# Nanobody variants against the CARD14 CARD domain

The nanobody covers a mostly helical surface on the CARD domain of human caspase recruitment domain-containing protein 14. The site takes in the N-terminal helix, a later helix and the C-terminal tail, and mixes hydrophobic side chains with charged ones.

Target sequence: DEETLWEMMESHRHRIVRCICPSRLTPYLRQAKVLCQLDEEEVLHSPRLTNSAMRAGHLLDLLKTRGKNGAIAFLESLKFHNPDVYTLVTGLQ

Starting nanobody: QLQLVESGGGLVQAGGSMRLSCAASRNSNFPWMGWHRQAPGKQRELVAKIFLTVTRYADSVKGRFTISRDNTKNTVYLQMNSLKVEDTAVYYCAAKDLRSSETYWGQGTQVTVSS

Predicted structure:
């Protein structure tokens, strides 16, 4: 359920943006085709995004526009790269 | 090779309580887990499901049944209170991955509620 996934992720937004490193996540998100090359460049290199939390927040906002696959791919990347955040958001191990 | 193993069924008097358990053998932490039931002569129907931390129930069991899970044991539970004869059915555990369209089913456990 896409709506449920995004509601849960938004309820933990503060923890997500503080804990993730977008550059570690975007390769998988590119492979999953929920980001294109231009999206990755914007998230990682836009001069308007001046710190990691801003880049993470922008990444999350972009993925919201990518349907259910955006949410699923993000959770998959969390499971691998940030398992504690994955557990916090999903209640799963 | 995934197996879902149900336990806890049996015979109980109307008004009684029963707790069903379902353990997953290999693949831990399905985002979607749930319970369905099939009474004699009826189609299988959803009873309760848990998707991540969100629970939903069929109207016929709302307020009487509670689904929960223990992710440390890869187990989902169905607590059934105030049982009615109409709850008599075979209860099936089900699980589903985020990407897969395939639902994995247990073998079922009989619940019989006598008046």
């Amino acid at each position: 359920d896409e709506e449920t996934l995004w509601e849960m992720m938004e309820s933990h937004r503060h923890r997500i943006v503080r804990c993730i490193c977008p550059s570690r996540l975007t390769p998988y998100l590119r492979q999953a085709k929920v980001l294109c090359q231009l999206d990755e460049e914007e998230v990682l290199h836009s001069p308007r995004l001046t710190n990691s939390a801003m880049r993470a927040g922008h990444l999350l906002d972009l993925l919201k526009t990518r349907g259910k696959n955006g949410a699923i791919a993000f959770l998959e990347s969390l499971k691998f790269h940030n398992p504690d955040v994955y557990t916090l958001v999903t209640g799963l191990q | 090779q995934l197996q879902l193993v149900e336990s806890g069924g049996g015979l109980v008097q109307a008004g009684g309580s029963m707790r069903l358990s379902c353990a997953a053998s290999r693949n831990s932490n399905f985002p979607w887990m749930g319970w369905h039931r099939q009474a004699p002569g009826k189609q299988r129907e959803l009873v309760a499901k848990i998707f991540l931390t969100v629970t939903r129930y069929a109207d016929s069991v709302k307020g009487r049944f509670t689904i929960s899970r223990d992710n440390t044991k890869n187990t989902v539970y169905l607590q059934m209170n105030s049982l009615k004869v109409e709850d008599t059915a075979v209860y099936y555990c089900a699980a589903k991955d985020l990407r897969s369209s395939e639902t994995y089913w247990g073998q079922g456990t009989q619940v019989t509620v006598s008046s």

Residues are numbered sequentially along each chain, not by an antibody scheme. All structures here are predicted, and every outcome comes from scoring their interfaces, not from measurement. Mutations are always in the binder, and each mutant is built on and compared with the current lead, the best design so far.

Mutant 1. Asn29→Asp changes a CDR1 residue that lies against target Leu92 and Gln93 and hydrogen-bonds to the Gln93 backbone. The mutation is predicted to be neutral, and the starting design remains the current lead. The model cannot place this mutant reliably, so contacts offer no explanation.

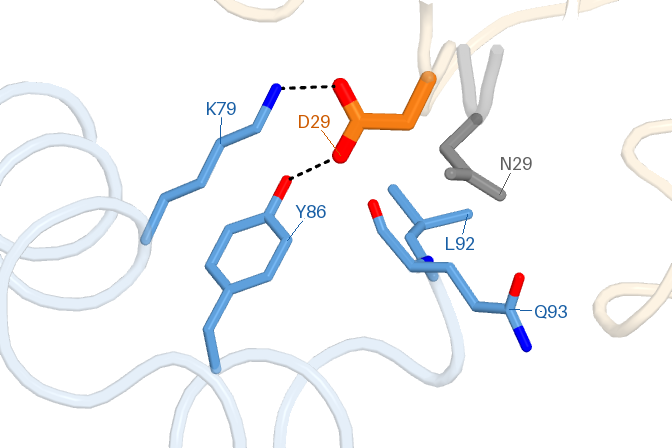
Asn29→Asp, with the old side chain in gray, the new one in orange, and target Lys79, Tyr86, Leu92 and Gln93 in blue. The close-ups each come from a single predicted structure, whose polar contacts are dashed; only those that persist from model to model count as bonds in the text.

Mutant 2. Pro31→Val and Leu52→Asp come together. Pro31 touches target Leu92, while Leu52, in CDR2, sits among target Leu5, Met8, Thr90 and Leu92. The pair scores below the current lead and yields no dependable binding geometry. A carboxylate probably suits that hydrophobic patch poorly, though either mutation could be responsible.

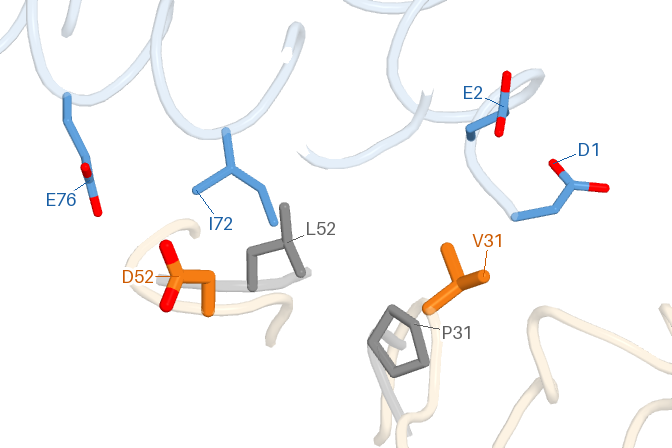
Leu52→Asp and Pro31→Val, with the old binder overlaid on the new pose, beside target Asp1, Glu2, Ile72 and Glu76.

Mutant 3. Leu52→Phe enlarges the residue facing target Leu5, Met8, Thr90 and Leu92. The mutant is superior by the score and becomes the current lead. Phe52 keeps those partners and also reaches target Leu75, although binder Phe51 loses target Asp1. The ring likely fills the hydrophobic pocket more completely.

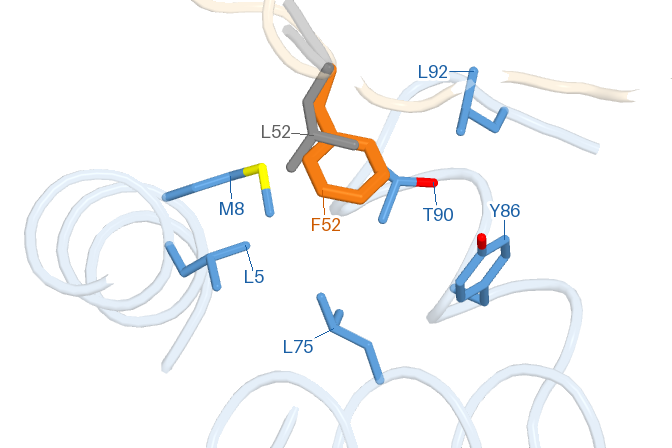
Leu52→Phe among target Leu5, Met8, Leu75, Tyr86, Thr90 and Leu92.

Mutant 4. Thr53→Asn alters a CDR2 residue that only grazes target Thr90 and Gly91. It scores about level with the current lead and is not kept. Asn53 brushes target Met8, Val89 and Thr90, and binder Asn29 leaves target Leu92. One marginal contact seems to replace another.

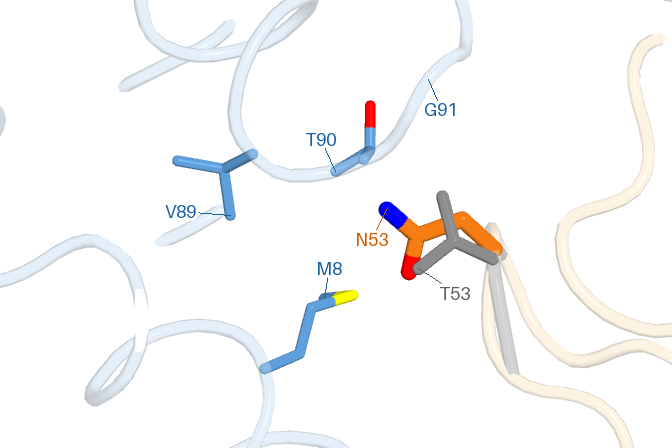
Thr53→Asn beside target Met8, Val89, Thr90 and Gly91.

Mutant 5. Trp32→Ser in CDR1 joins Phe51→Leu and Thr53→Leu in CDR2. Trp32 skims target Asp1, Phe51 rests on target Thr4 and Leu5, and Thr53 grazes target Thr90 and Gly91. The combination is predicted to be beneficial, and all three mutations carry forward. Leu51 adds target Asp1 and Leu53 settles against Thr90 and Gly91, while Ser32 has no steady partner and binder Asn29 loses its hydrogen bond to target Gln93. Closer CDR2 packing may explain the gain, but this mutant alone cannot apportion it.

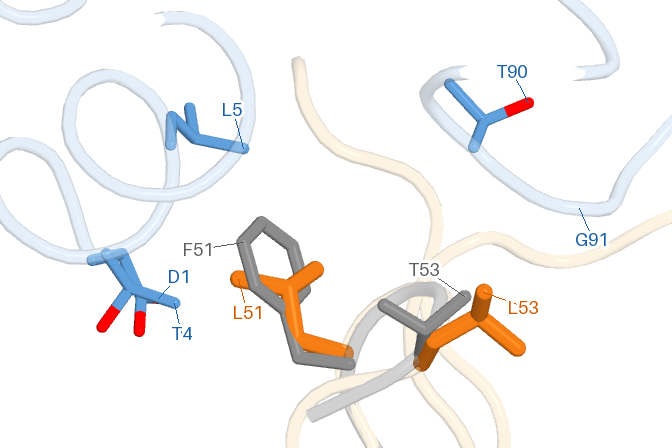
Phe51→Leu and Thr53→Leu with target Asp1, Thr4, Leu5, Thr90 and Gly91.

Mutant 6. Phe52→His changes the ring held by target Leu5, Met8, Leu75, Thr90 and Leu92. By the model, this mutant is far less likely to bind. Its placement is uncertain, but the smaller, polar imidazole is plausibly a poor match for a largely nonpolar pocket.

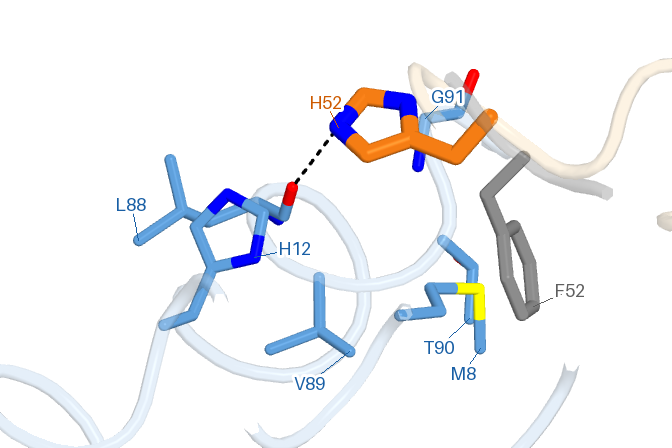
Phe52→His, with the old binder overlaid on the new pose, beside target Met8, His12, Leu88, Val89, Thr90 and Gly91.

Mutant 7. Arg56→Lys swaps one positive CDR2 side chain for another where the arginine lightly touches target Thr4. The mutation is predicted to be harmless, and the current lead stands. Lys56 hydrogen-bonds to Thr4, binder Lys96 replaces Leu51 against target Asp1, and the binder's framework Asn71 loses its hydrogen bond to the target Gly91 backbone. These changes may cancel out.

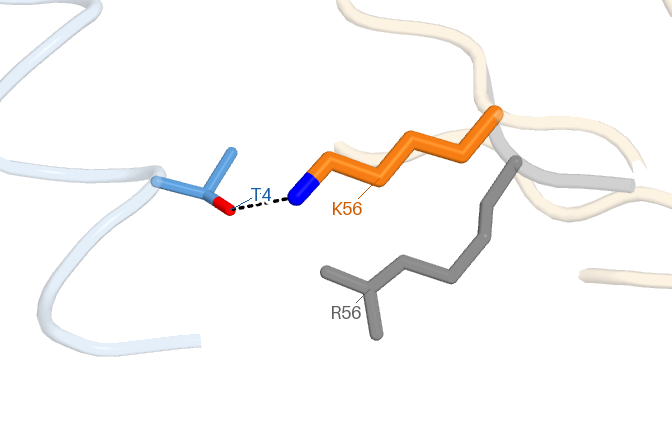
Arg56→Lys next to target Thr4.

Mutant 8. Val54→Ser, Arg56→Ser and Arg99→His span CDR2 and CDR3. Val54 leans on target Thr4, which Arg56 grazes, and Arg99 lies against target Ile72 while forming a salt bridge with Glu76. The mutant is inferior by the score. The serines make little or no contact, binder Leu51 loses target Leu5, and His99 keeps Ile72 but trades the salt bridge for a hydrogen bond. Lost packing and lost charge pairing could both contribute.

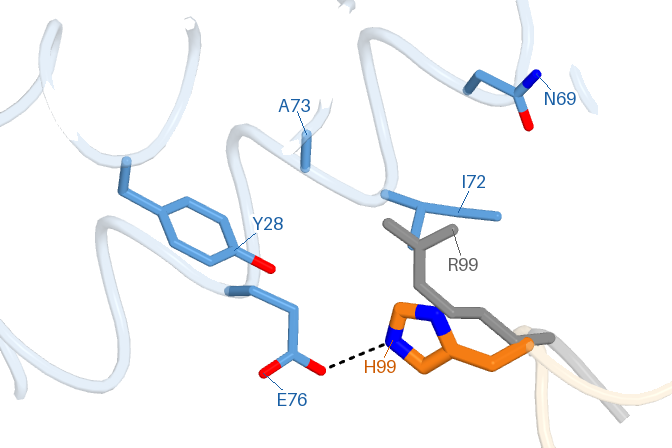
Arg99→His with target Tyr28, Asn69, Ile72, Ala73 and Glu76.

Mutant 9. Leu51→Ile moves the branch point of a side chain touching target Asp1, Thr4 and Leu5. It scores below the current lead. Ile51 keeps only Thr4, binder Asn71 loses its bond to target Gly91, and binder Lys96 approaches the like-charged target Lys68. Binder Arg56 gains a salt bridge to target Asp1 and binder Leu98 reaches target Leu5, apparently too little compensation in this background.

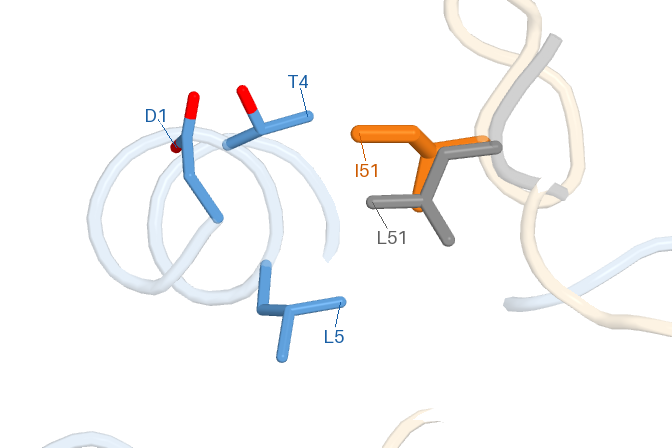
Leu51→Ile against target Asp1, Thr4 and Leu5.

Mutant 10. Leu98→Glu puts a charge where CDR3 rests on target Ile72. The mutation is predicted to be strongly deleterious. Glu98 hardly reaches Ile72 and the binder shifts: its Leu51 leaves the target's N-terminus for Lys68, its Phe52 picks up target Tyr86, and its Asn29 bonds to target Gln93 again. The hydrophobic contact at position 98 probably helps set the binder's orientation.

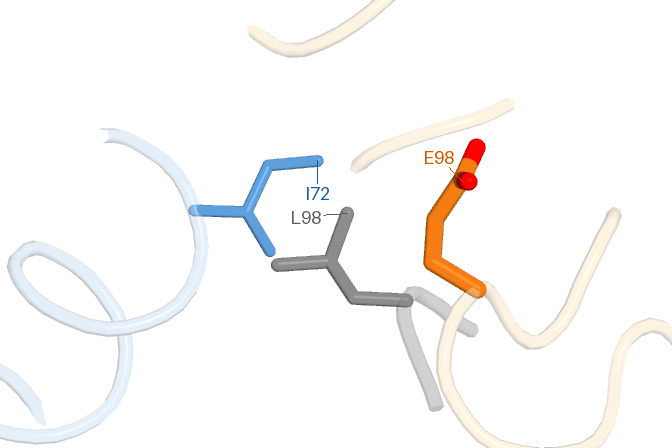
Leu98→Glu near target Ile72, with the old binder overlaid on the new pose.

Mutant 11. Leu51→Ile is paired with Ser101→Asp. Leu51 touches target Asp1, Thr4 and Leu5, whereas Ser101, in CDR3, has no steady partner. The pair roughly ties with the current lead and is not adopted. Ile51 again keeps only Thr4 and binder Asn71 loses its bond, but Asp101 forms a salt bridge with target Lys68. Comparison with mutant 9 suggests that this bridge offsets the cost of isoleucine here.

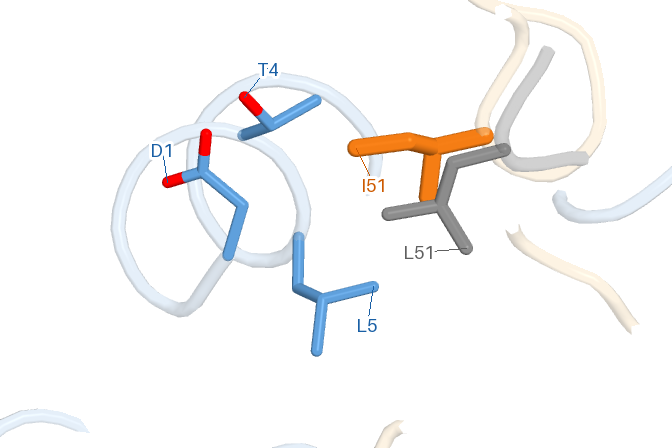
Leu51→Ile in the double mutant, with target Asp1, Thr4 and Leu5.

Mutant 12. Leu53→Tyr places an aromatic ring where leucine meets target Thr90 and Gly91. The predicted effect is neutral, so leucine stays. Tyr53 contacts target Met8, His12 and Thr90, and binder Asn29 regains its bond to target Gln93. Extra bulk here seems to bring no net benefit.

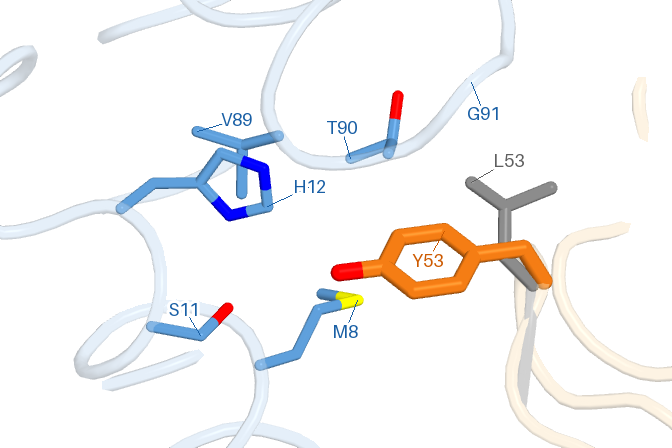
Leu53→Tyr with target Met8, Ser11, His12, Val89, Thr90 and Gly91.

Mutant 13. Ser32→Trp restores the original residue at a position with no steady contact, and Leu53→Asn replaces the side chain on target Thr90 and Gly91. The mutant scores above the current lead and takes its place. Trp32 hydrogen-bonds to target Asp1. Asn53 bonds to the target Val89 backbone and sits against Thr90, with which it also shares a main-chain hydrogen bond. These polar contacts may account for the gain, though the two mutations are not separated. The design differs from mutant 4 only in having Leu51 for Phe51, which suggests that the smaller residue helps and may let Asn53 seat properly.

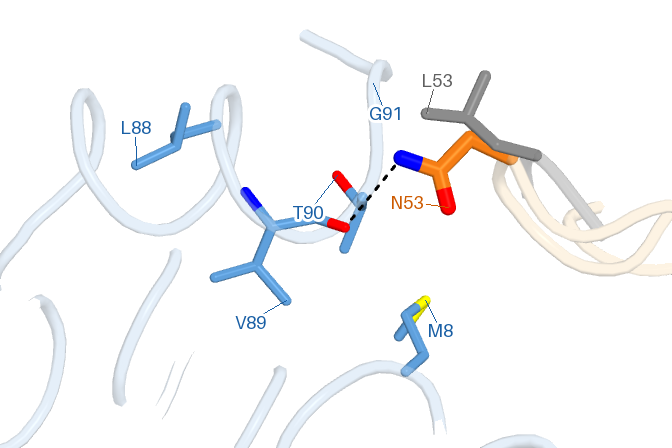
Leu53→Asn beside target Met8, Leu88, Val89, Thr90 and Gly91.

Mutant 14. Ser101→Asp alters a serine that now hydrogen-bonds to target Lys68. By the model, binding is about as likely as before, and the serine is retained. Asp101 forms a salt bridge with Lys68, and binder Pro31 and Lys73 meet target Leu92, but binder Trp32, Leu51 and Lys96 lose their interactions with target Asp1. A gain at one edge appears to be paid for at another.

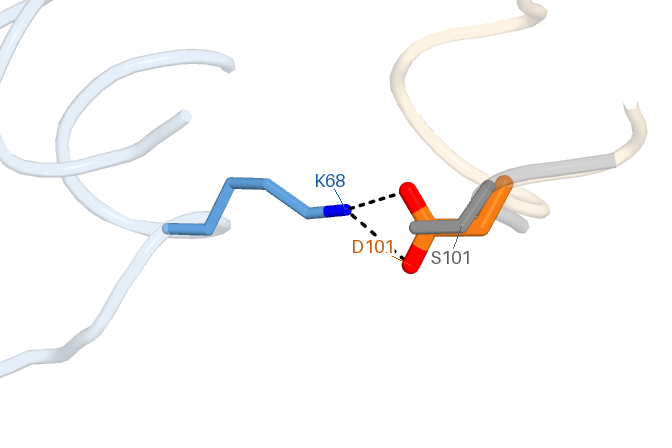
Ser101→Asp next to target Lys68.

Mutant 15. Arg99→Lys keeps the charge of the residue that lies on target Ile72 and pairs with Glu76. It is predicted to be harmful. Lys99 still touches Ile72 but makes no salt bridge, so the reach and shape of arginine's guanidinium group probably matter as well as its charge.

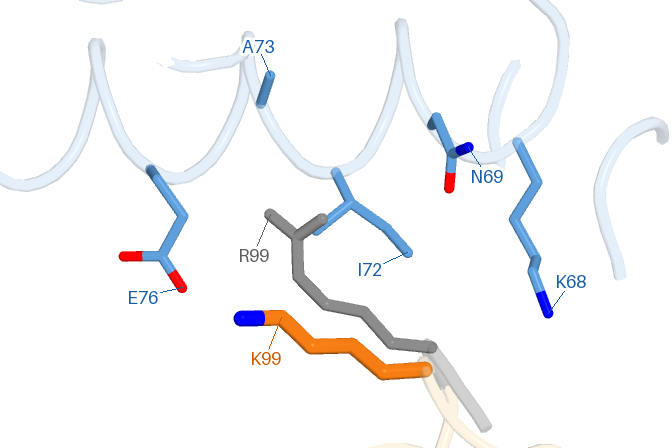
Arg99→Lys with target Lys68, Asn69, Ile72, Ala73 and Glu76.

Mutant 16. Leu51→Asn and Arg56→Ile change the leucine on target Asp1, Thr4 and Leu5 and an arginine that now forms a salt bridge with target Glu7. The mutant scores far below the current lead, and the model settles on no convincing complex. Removing both a nonpolar contact and a charge pair is a plausible cause, with the share of each unknown.

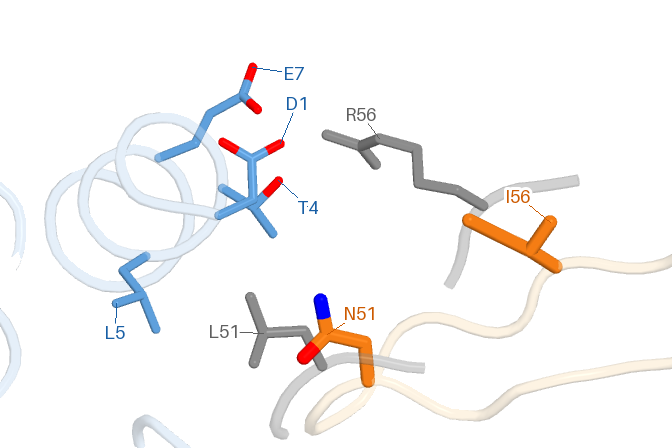
Leu51→Asn and Arg56→Ile with target Asp1, Thr4, Leu5 and Glu7.

Mutant 17. Phe52→Leu returns the starting residue to the pocket of target Leu5, Met8, Leu75, Thr90 and Leu92. The result is far inferior by the score and cannot be placed with confidence. Together with mutants 3 and 6, it suggests that the pocket needs size as well as hydrophobicity.

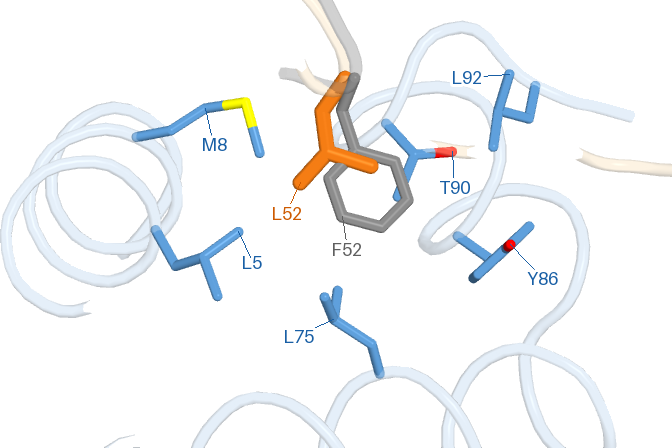
Phe52→Leu with target Leu5, Met8, Leu75, Tyr86, Thr90 and Leu92.

Mutant 18. Arg99→Val puts a short nonpolar side chain where arginine engages target Ile72 and Glu76. The model rates this mutant less likely to bind. Val99 loses both partners and only skims target Lys68, while binder Asn53 gains target Gly91 and binder Leu51 loses target Asp1. As with histidine and lysine, the missing salt bridge is a likely cost.

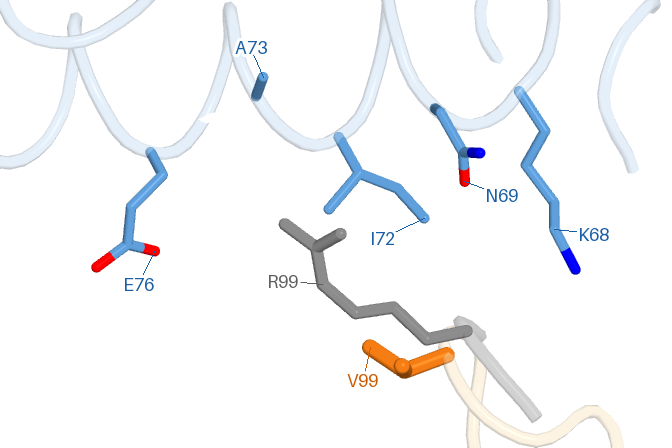
Arg99→Val with target Lys68, Asn69, Ile72, Ala73 and Glu76.

Mutant 19. Leu51→Ile, now alongside Trp32 and Asn53, changes the residue on target Asp1, Thr4 and Leu5. It scores slightly above the current lead and is kept. Ile51 gives up Leu5 but holds both Thr4 and Asp1, and binder Asn71 keeps the bond it loses in mutants 9 and 11. That may be why isoleucine is tolerated here, although the contacts do not explain the small gain.

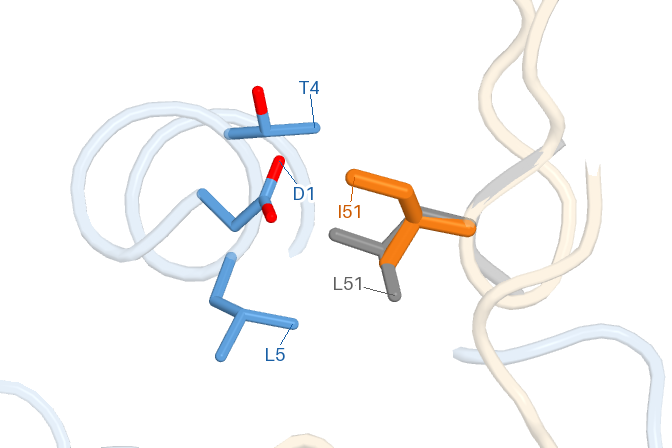
Leu51→Ile beside target Asp1, Thr4 and Leu5.

Mutant 19 is the best design overall, differing from the start by Phe51→Ile, Leu52→Phe and Thr53→Asn. It scores far above the starting nanobody, and its interface is predicted with moderate confidence.

Final nanobody: QLQLVESGGGLVQAGGSMRLSCAASRNSNFPWMGWHRQAPGKQRELVAKIIFNVTRYADSVKGRFTISRDNTKNTVYLQMNSLKVEDTAVYYCAAKDLRSSETYWGQGTQVTVSS

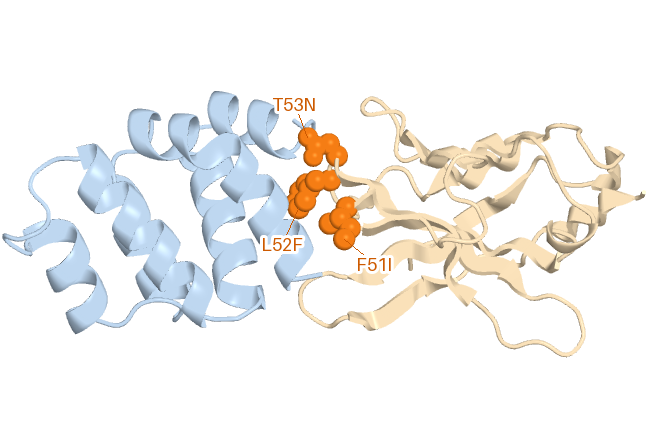
The final complex, with the target in pale blue, the binder in pale orange and the side chains that differ from the start as orange spheres.

Against this target, the predictions favor a hydrophobic center built on binder Phe52, in the pocket of target Leu5, Met8, Leu75, Thr90 and Leu92, with binder Leu98 on target Ile72. Binder position 51 suits an aliphatic residue against the target's N-terminus, with leucine or isoleucine preferred according to the surrounding sequence. Position 53 is more tolerant, and in the best design its asparagine bonds to the target backbone at Val89 and Thr90.

Around that center, the predictions favor arginine at binder position 99, paired with target Glu76. The final model also pairs binder Arg56 with target Glu7, and binder Lys49 and Lys96 with target Asp1, though no mutant isolates these bridges. The changes to avoid are a smaller or polar residue at 52, an acidic one at 98 and shorter replacements for Arg99, along with the combination of a polar residue at 51 and an uncharged one at 56.